Researcher: The target is a HIRAN domain-containing protein from Pelagibacterium luteolum.

Target sequence: MAFAAGGAAPAFASTVRSARSWEMATYVCNTDNCALPPVAGANLTLSPDPSRAYDTQSVLLEHNGQKLGYLPRHIGHLVSGMLSLGIPIEAQVRRVRTAPRLKIDIALKASA

Starting nanobody, numbered sequentially along the chain: EVQLVESGGGLVQAGGSLRLSCVASGISSLSDFMAWYRQPPGNERDWVATIFGRRIFYADSVKGRFTVSRDNAKNTLYLQMNSLEPEDTATYYCWDVIAEIWGQGTLVTVSS

Here is the predicted structure of the unmutated complex.
């Protein structure tokens, strides 16, 4: 009588983390030309910027048509690829500090 | 306590191949949203490749030479690197984007 191998390990099935719901804290780089800082809770527009010299995979962040800056390089490259595949990504301002210089903390979210 | 551990790095001649592994340990498995980055000596980390669900995409500099795969039963992400060039010399990191966990890195040195 053949003994069937044990079934799938339950521990593996119980810990799958889905990309269906993803959130990451990050910040806006290159804010030197931001004339009007956003407020906490503001939703931002993400736009890949392939015309940017020496970083064609950058992602521009805007609010009300105004440029705020860019995602950090390693995050921008990741997000640019996702946006090019049509994966929707939301960006929301979490905190703004204006002194000694402008710092904009944001959350990125992707959902299916 | 979750850790990612890269392995498979080493010294290889130009034109050679290496396969890197990234193993997750602890109570969780690899997420559906993983990436490979590399940090050349004296430089910032550069994006190499992403796996997001079933979608895999690569930096232009590695397309056609590098292949990402995963083995969920072994809780392992792979990076197959073929036709290696000296500019591929770097410490390679895996990143679980959902868990926001980086591995410790594995050094790849490509000699001419």
């Amino acid at each position: 009588m053949a003994f069937a191998a044990g079934g799938a390990a339950p521990a593996f099935a119980s810990t799958v983390r889905s990309a269906r719901s993803w959130e990451m804290a990050t910040y806006v780089c290159n804010t030197d030309n931001c004339a009007l800082p956003p407020v906490a809770g503001a939703n931002l527009t993400l736009s890949p910027d392939p015309s940017r010299a020496y970083d064609t995979q950058s992602v521009l962040l805007e609010h009300n048509g105004q440029k705020l800056g860019y995602l950090p390089r390693h995050i921008g490259h990741l997000v640019s690829g996702m946006l090019s595949l049509g994966i929707p990504i939301e960006a929301q301002v979490r905190r703004v500090r204006t002194a000694p210089r402008l710092k904009i903390d944001i959350a990125l979210k992707a959902s299916a | 306590e979750v850790q990612l551990v890269e392995s498979g790095g080493g010294l290889v001649q130009a034109g050679g191949s290496l396969r890197l592994s990234c193993v997750a340990s602890g109570i969780s498995s690899l997420s559906d949203f993983m990436a490979w980055y590399r940090q050349p000596p004296g430089n910032e980390r550069d994006w190499v490749a992403t796996i997001f669900g079933r979608r895999i995409f690569y930096a232009d500099s590695v397309k056609g030479r590098f292949t990402v795969s995963r083995d969920n039963a072994k809780n392992t992400l792979y990076l197959q690197m073929n036709s290696l060039e000296p500019e591929d010399t770097a410490t390679y990191y895996c990143w679980d984007v959902i868990a926001e966990i980086w591995g410790q890195g594995t050094l790849v040195t490509v000699s001419s």

Modeller: All structures and outcomes here are computed predictions, with no experimental check.

Researcher: The binder's Phe57, in CDR2, rests against the target's Met82 and Leu85. Any binding benefit from F57G?

Modeller: Yes, a predicted benefit, and this mutant becomes the incumbent. Gly57 only grazes Leu85, but hydrogen bonds appear from the binder's Trp47 backbone to target His77, and from binder Arg55 to the Leu85 backbone. Removing the rigid ring may let the binder settle better against that helix.

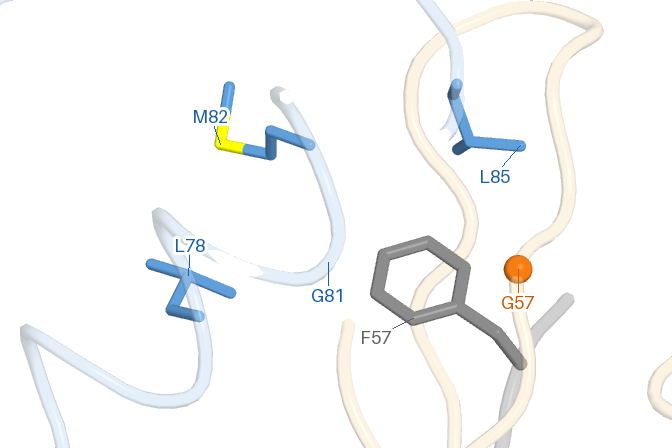
F57G beside target Leu78, Gly81, Met82 and Leu85, with the old side chain gray, the new one orange and the target's residues blue. Throughout, dashed lines are the polar contacts of just the one model drawn; the text goes by what most predictions agree on, which may be fewer bonds.

Researcher: Binder Asp32 in CDR1 meets target Ala19. In CDR2, Phe52 meets the target's Met82, Ile87, Ser111 and Ala112, Arg55 holds Leu85 and Ile87, and Gly57 skims Leu85. How does D32S+F52L+R55E+G57R affect the bound state?

Modeller: It is predicted to be greatly destabilised, so the incumbent stays. No reliable binding arrangement emerges. Losing an aromatic ring and introducing new charges beside a hydrophobic patch could both hurt, but the edits can't be separated.

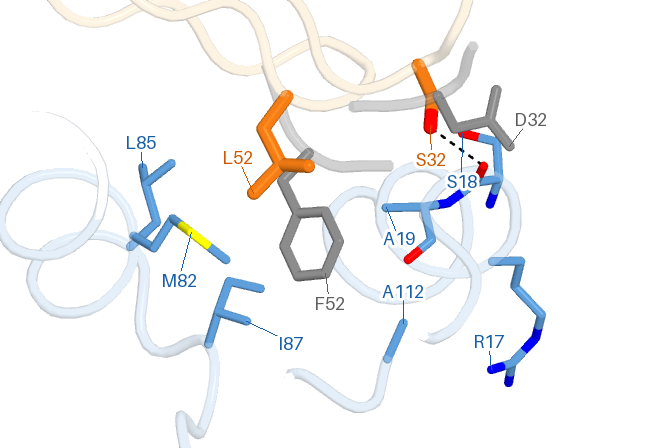
F52L and D32S, with target Ala19, Met82, Leu85, Ile87 and Ala112 nearby.

Researcher: Binder Ile56, in CDR2, only brushes target Leu85. Tell me if I56T compromises binding.

Modeller: Yes, predicted binding is severely compromised, and the edit is dropped. Thr56 brushes Leu85 just as lightly, so the contacts don't explain the loss.

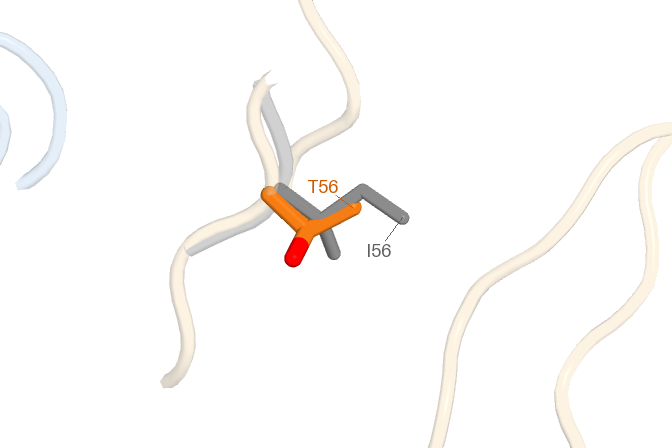
I56T, with no target residue close enough to be drawn.

Researcher: In CDR3, binder Ile98 has marginal contact with target Ala19 and Trp22. Does I98A bring any benefit?

Modeller: No predicted benefit, no harm, and the incumbent keeps Ile98. Ala98 still grazes Trp22, suggesting that the larger side chain contributes little here.

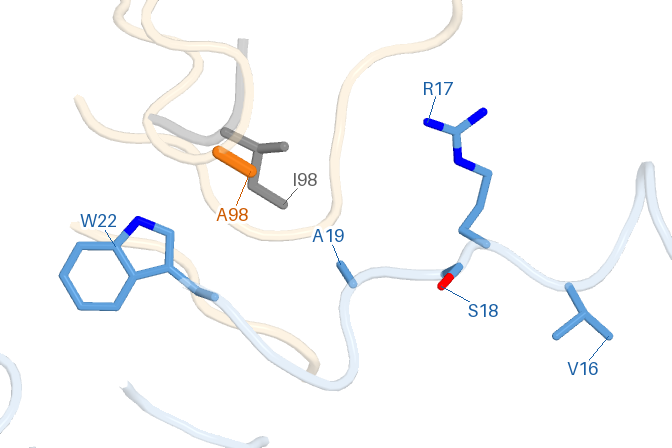
I98A near target Arg17, Ser18, Ala19 and Trp22.

Researcher: Binder Phe33, in CDR1, sits against target Trp22, Leu78 and Met82. Phe52 covers the patch around target Met82 and Ile87, while Ile56 and Gly57 skim Leu85. How would you characterise the impact of F33W+F52E+I56Q+G57V?

Modeller: The modelled complex is heavily destabilised, and the incumbent stands. The binder has no dependable placement. A carboxylate in a hydrophobic patch is one suspect and extra bulk at 33 another, though this mutant isolates neither.

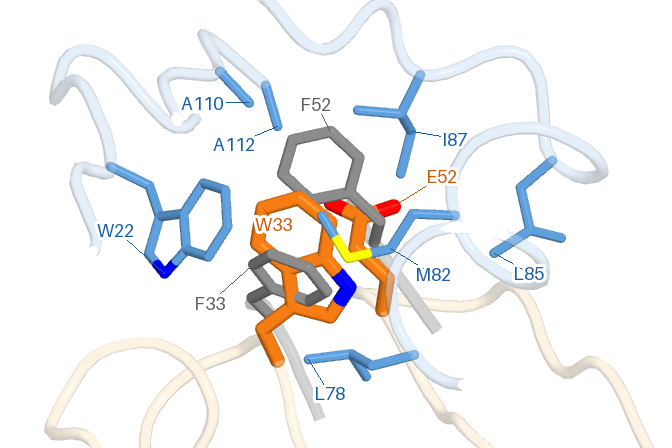
F52E and F33W among target Trp22, Leu78, Met82, Leu85 and Ile87.

Researcher: Binder Glu100, in CDR3, has no lasting contact with the target. Does E100W compromise binding?

Modeller: Yes, badly, in the prediction, so Glu100 stays. Trp100 reaches target Met24 and Ile75, but the hydrogen bond from binder Trp47 to target His77 disappears, as does binder Val97's contact with target Trp22. The indole may gain its foothold by displacing the rest of the binder.

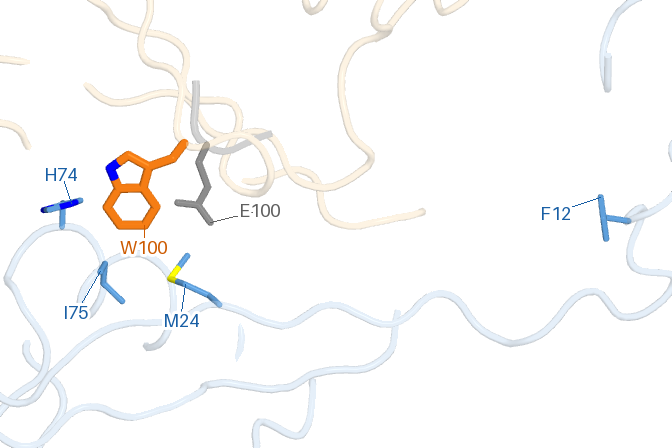
E100W beside target Phe12, Met24, His74 and Ile75.

Researcher: Binder Phe52 lies against target Met82, Ile87, Ser111 and Ala112. Is anything gained from F52W?

Modeller: Yes, binding is predicted to improve, making this the incumbent. Trp52 keeps those partners and adds target Trp22 and Ala110. Binder Ile98 also closes on Trp22, although Arg55 loses its hydrogen bond to target Leu85. The larger ring seems to span the space between the target's helix and strands more fully.

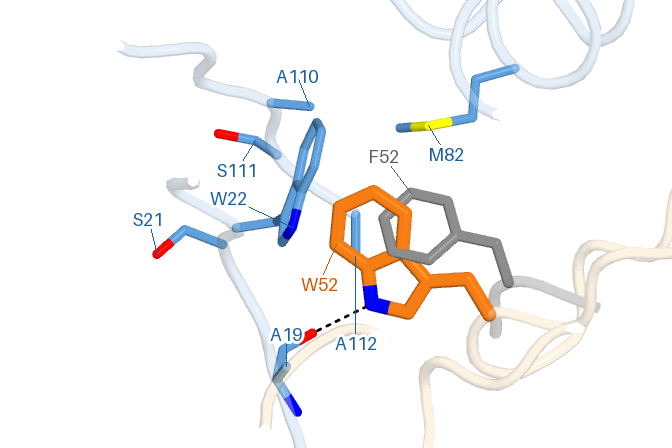
F52W among target Trp22, Met82, Ala110, Ser111 and Ala112.

Researcher: Binder Phe33 nestles against target Trp22, Leu78 and Met82. What does F33W alone do to the bound state?

Modeller: It sharply destabilises the predicted complex, and Phe33 is retained. No trustworthy pose remains. This site probably lacks room for an indole, even though it borders the patch that welcomes one at 52.

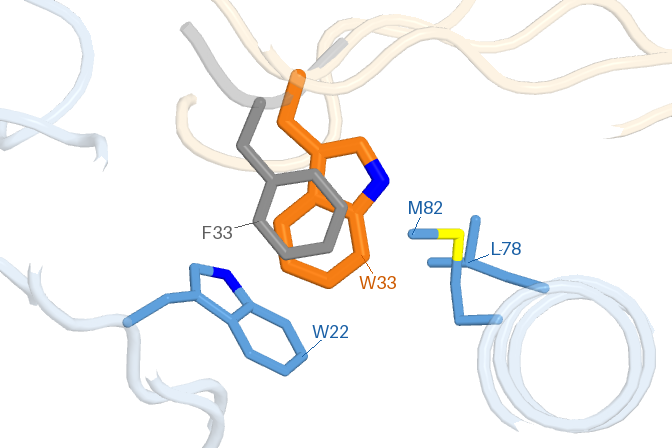
F33W facing target Trp22, Leu78 and Met82.

Researcher: Binder Ser28 in CDR1 has no steady partner. In CDR2, Thr50 presses on target Leu78, and Ile56 and Gly57 graze Leu85. Tell me if S28G+T50A+I56T+G57M compromises binding.

Modeller: It doesn't; it strengthens predicted binding, and all four edits enter the incumbent. Met57 lies against target Met82 and Leu85. Ala50 eases away from Leu78, which gains binder Trp47 as a partner and loses Trp95. Gly28 still makes no steady contact, and Thr56 only brushes Leu85. The methionine's packing is a plausible contributor, but this mutant can't apportion credit. I56T, so costly alone, is evidently tolerable in this company.

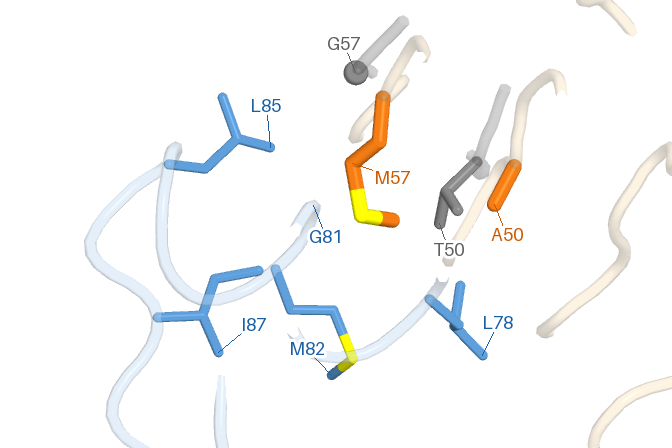
G57M and T50A along target Leu78, Gly81, Met82, Leu85 and Ile87.

Researcher: Binder Met57 now covers target Met82 and Leu85. Any benefit from M57G?

Modeller: None. It's a predicted liability, so Met57 stays. Gly57 loses Met82 and hardly reaches Leu85, which supports a real contribution from the methionine. Glycine beats phenylalanine in the starting design yet trails methionine here, so the site may reward hydrophobic contact only when the side chain fits, as a flexible one can.

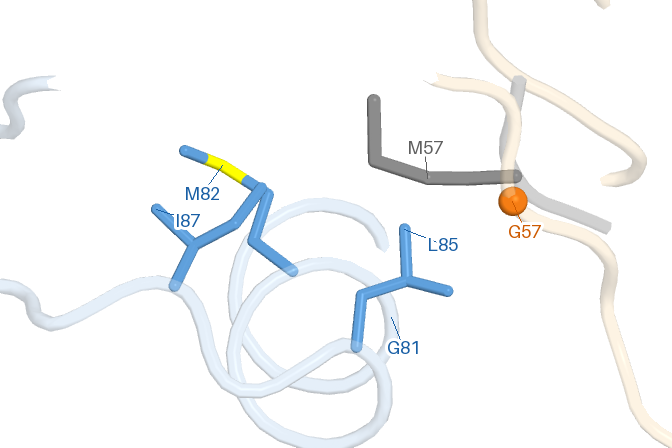
M57G opposite target Gly81, Met82, Leu85 and Ile87.

Researcher: In the incumbent, binder Trp52 touches target Arg20, Ser21, Trp22, Met82, Ile87 and Ala110 through Ala112. How would you characterise the impact of W52K?

Modeller: The computed bound state is greatly destabilised, and the edit is discarded. Lys52 retains only Trp22. The salt bridge between binder Asp32 and target Arg20 goes, as does binder Arg55's contact with target Ala112. Target Arg73 gains a salt bridge to binder Glu44 and a hydrogen bond to the binder's Arg45 backbone, but these don't compensate. A slender, charged chain presumably can't replace the broad ring.

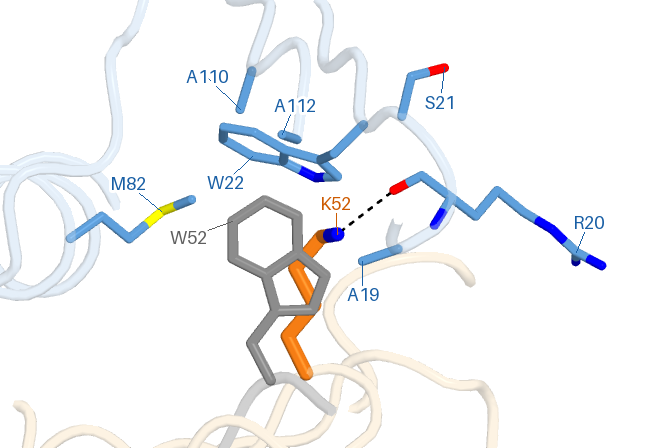
W52K near target Arg20, Ser21, Trp22, Met82 and Ala112.

Researcher: Binder Trp52 spans that same patch, from target Arg20 to Ala112. Does W52Y compromise binding?

Modeller: Yes, predicted binding suffers greatly, and Trp52 stays. Tyr52 keeps target Trp22, Met82 and Ile87 but loses Arg20, Ser21 and Ala110 through Ala112. Binder Asp46 and Trp47 lose their contact and hydrogen bond, respectively, with target His77, and Arg55 leaves Ala112. Since phenylalanine also trails tryptophan, the indole's size and shape seem to matter beyond aromaticity.

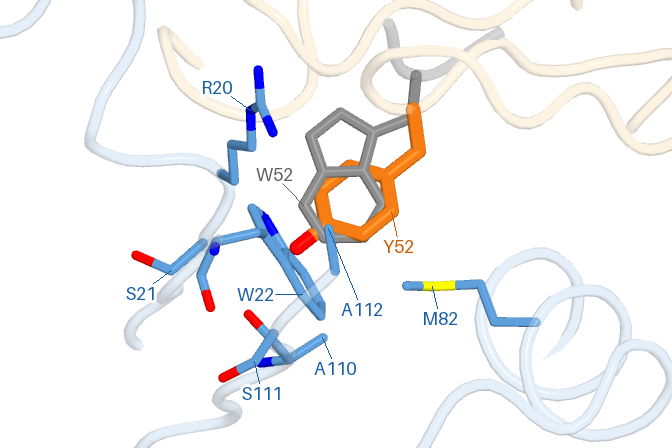
W52Y among target Arg20, Trp22, Met82, Ala110 and Ala112.

Researcher: Binder Ile27 and Ser29 in CDR1 have no steady partners. Phe33 meets target Trp22, Leu78 and Met82, and Met57 meets Met82 and Leu85. Any benefit from I27L+S29T+F33L+M57F?

Modeller: None; predicted binding weakens and the incumbent holds. Leu27 and Thr29 remain uninvolved, Leu33 keeps only Trp22, and Phe57 adds target Ile87. Binder Val97 shifts from target Trp22 to Met24, while Glu100 loses its contact with Met24 and Arg55 loses Ala112. Leucine may underfill the site at 33, or the ring at 57 may fit poorly, but neither is isolated.

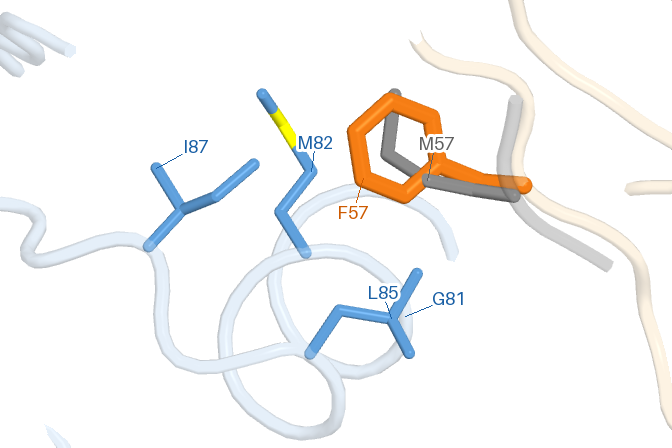
M57F beside target Gly81, Met82, Leu85 and Ile87.

Researcher: Binder Gly53, in CDR2, just grazes target Arg20. What is the impact of G53Y on the bound state?

Modeller: It is essentially unaltered in the prediction, and Gly53 remains. Tyr53 does settle against Arg20, but a contact at this probably exposed edge may be worth little.

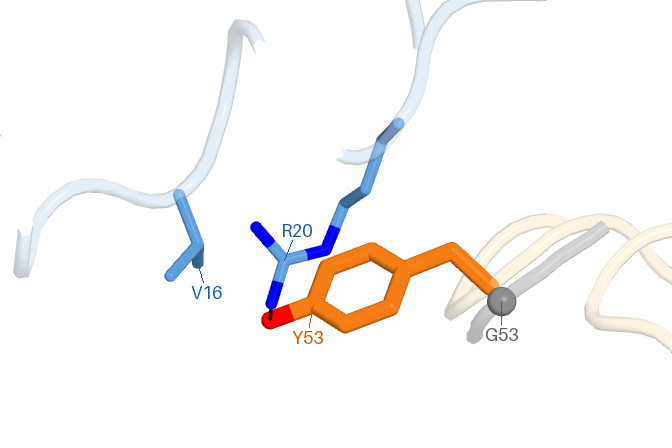
G53Y near target Val16 and Arg20.

Researcher: Binder Arg55 leans on target Ile87 and Ala112. Tell me if R55N compromises binding.

Modeller: No, predicted binding is intact, though no better, so the incumbent is unchanged. Asn55 only skims target Leu85, Ile87 and Ala112, while binder Met57 gains target Gly81 and Trp95 gains Ile75. Those gains may offset the loss, or the arginine may simply be dispensable.

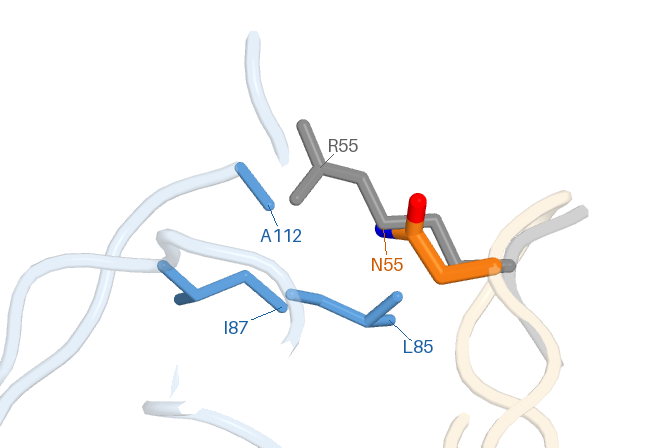
R55N beside target Leu85, Ile87 and Ala112.

Researcher: Binder Ser29 makes no persistent contact. Is there a binding benefit from S29R?

Modeller: Neither benefit nor harm is predicted, and Ser29 stays. Arg29 finds no steady partner either, so its charge probably just faces solvent.

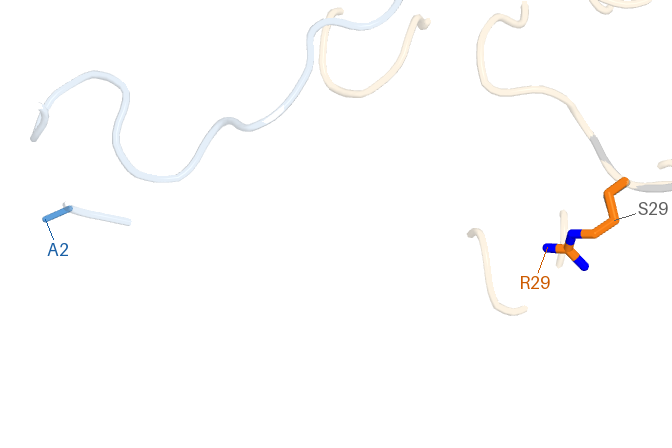
S29R, with target Ala2 nearby.

Researcher: Binder Ser29 is unengaged, Ala50 grazes target Leu78, Arg55 meets Ile87 and Ala112, and Met57 meets Met82 and Leu85. How would you characterise S29F+A50L+R55A+M57I?

Modeller: The modelled bound state is destabilised, so none of these is kept. Phe29 finds no steady partner. Leu50 presses on target Leu78, which loses binder Trp47. Ala55 only brushes Leu85, and Ile57 touches Gly81 and Leu85 but misses Met82. Leucine might crowd out Trp47, and branched isoleucine might lack methionine's reach, but the blame can't be assigned.

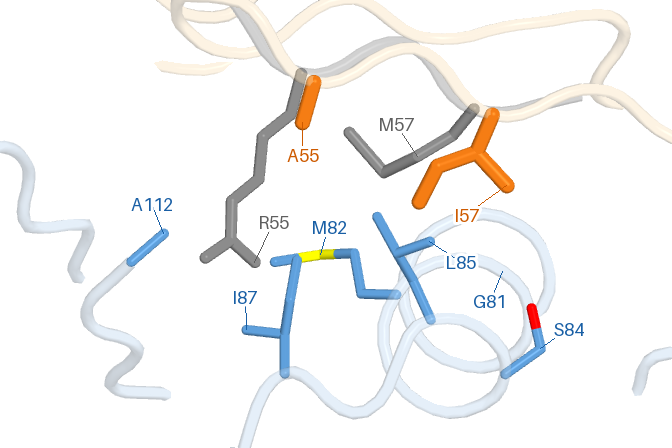
M57I and R55A near target Gly81, Met82, Leu85, Ile87 and Ala112.

Researcher: In the incumbent, binder Glu100 rests against target Met24. Does E100I compromise binding?

Modeller: Yes, it weakens predicted binding, and Glu100 is retained. Ile100 has no steady contact, although binder Trp95 gains target Ile75. With tryptophan also faring poorly there, extra hydrophobicity seems not to suit this position.

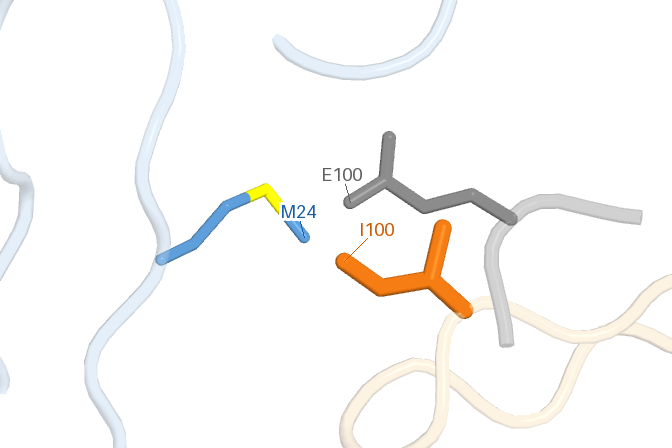
E100I next to target Met24.

Researcher: Which design is best overall?

Modeller: The incumbent carrying S28G+T50A+F52W+I56T+F57M relative to the start. It is predicted to bind far better than the starting nanobody, with a confidently modelled interface.

Final sequence: EVQLVESGGGLVQAGGSLRLSCVASGIGSLSDFMAWYRQPPGNERDWVAAIWGRRTMYADSVKGRFTVSRDNAKNTLYLQMNSLEPEDTATYYCWDVIAEIWGQGTLVTVSS

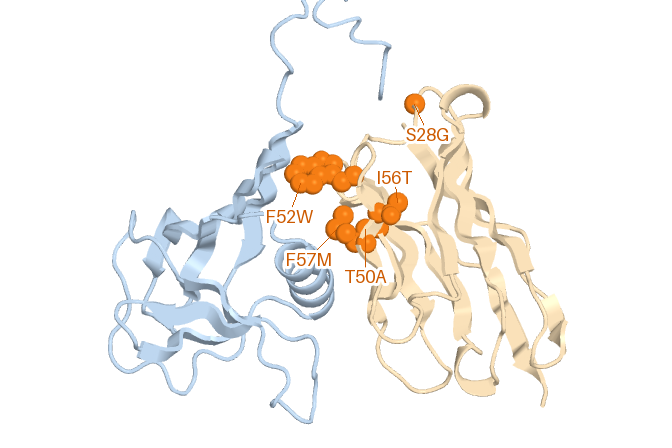
The whole final complex, with the target pale blue, the binder pale orange and side chains that differ from the start as orange spheres.

Researcher: What does this target want from a binder?

Modeller: The predictions favor well-fitted hydrophobic side chains over the target's Trp22, Leu78, Met82, Leu85 and Ile87. On the binder, that means tryptophan at 52, reaching across to the strands, phenylalanine at 33 and flexible methionine at 57. Alanine at 50 may leave room for Trp47, though it is never tested alone.

Around that core, binder Asp32 and Asp46 form salt bridges with target Arg20 and Arg73. The framework's Tyr37 and Trp47 hydrogen bond to target His74 and His77, Trp102 also meets His74, and CDR3's Trp95, Val97 and Glu100 together cover target Trp22, Met24, His74 and Leu78. Most of these residues are never varied, so their importance is inferred from the structure.

Binder positions 29, 53, 55 and 98 tolerate the single edits tried, without gain. The predictions argue against tryptophan at 33, smaller or charged residues at 52, and tryptophan or isoleucine at 100. They also favor caution at 56, where threonine's effect depends on the accompanying edits.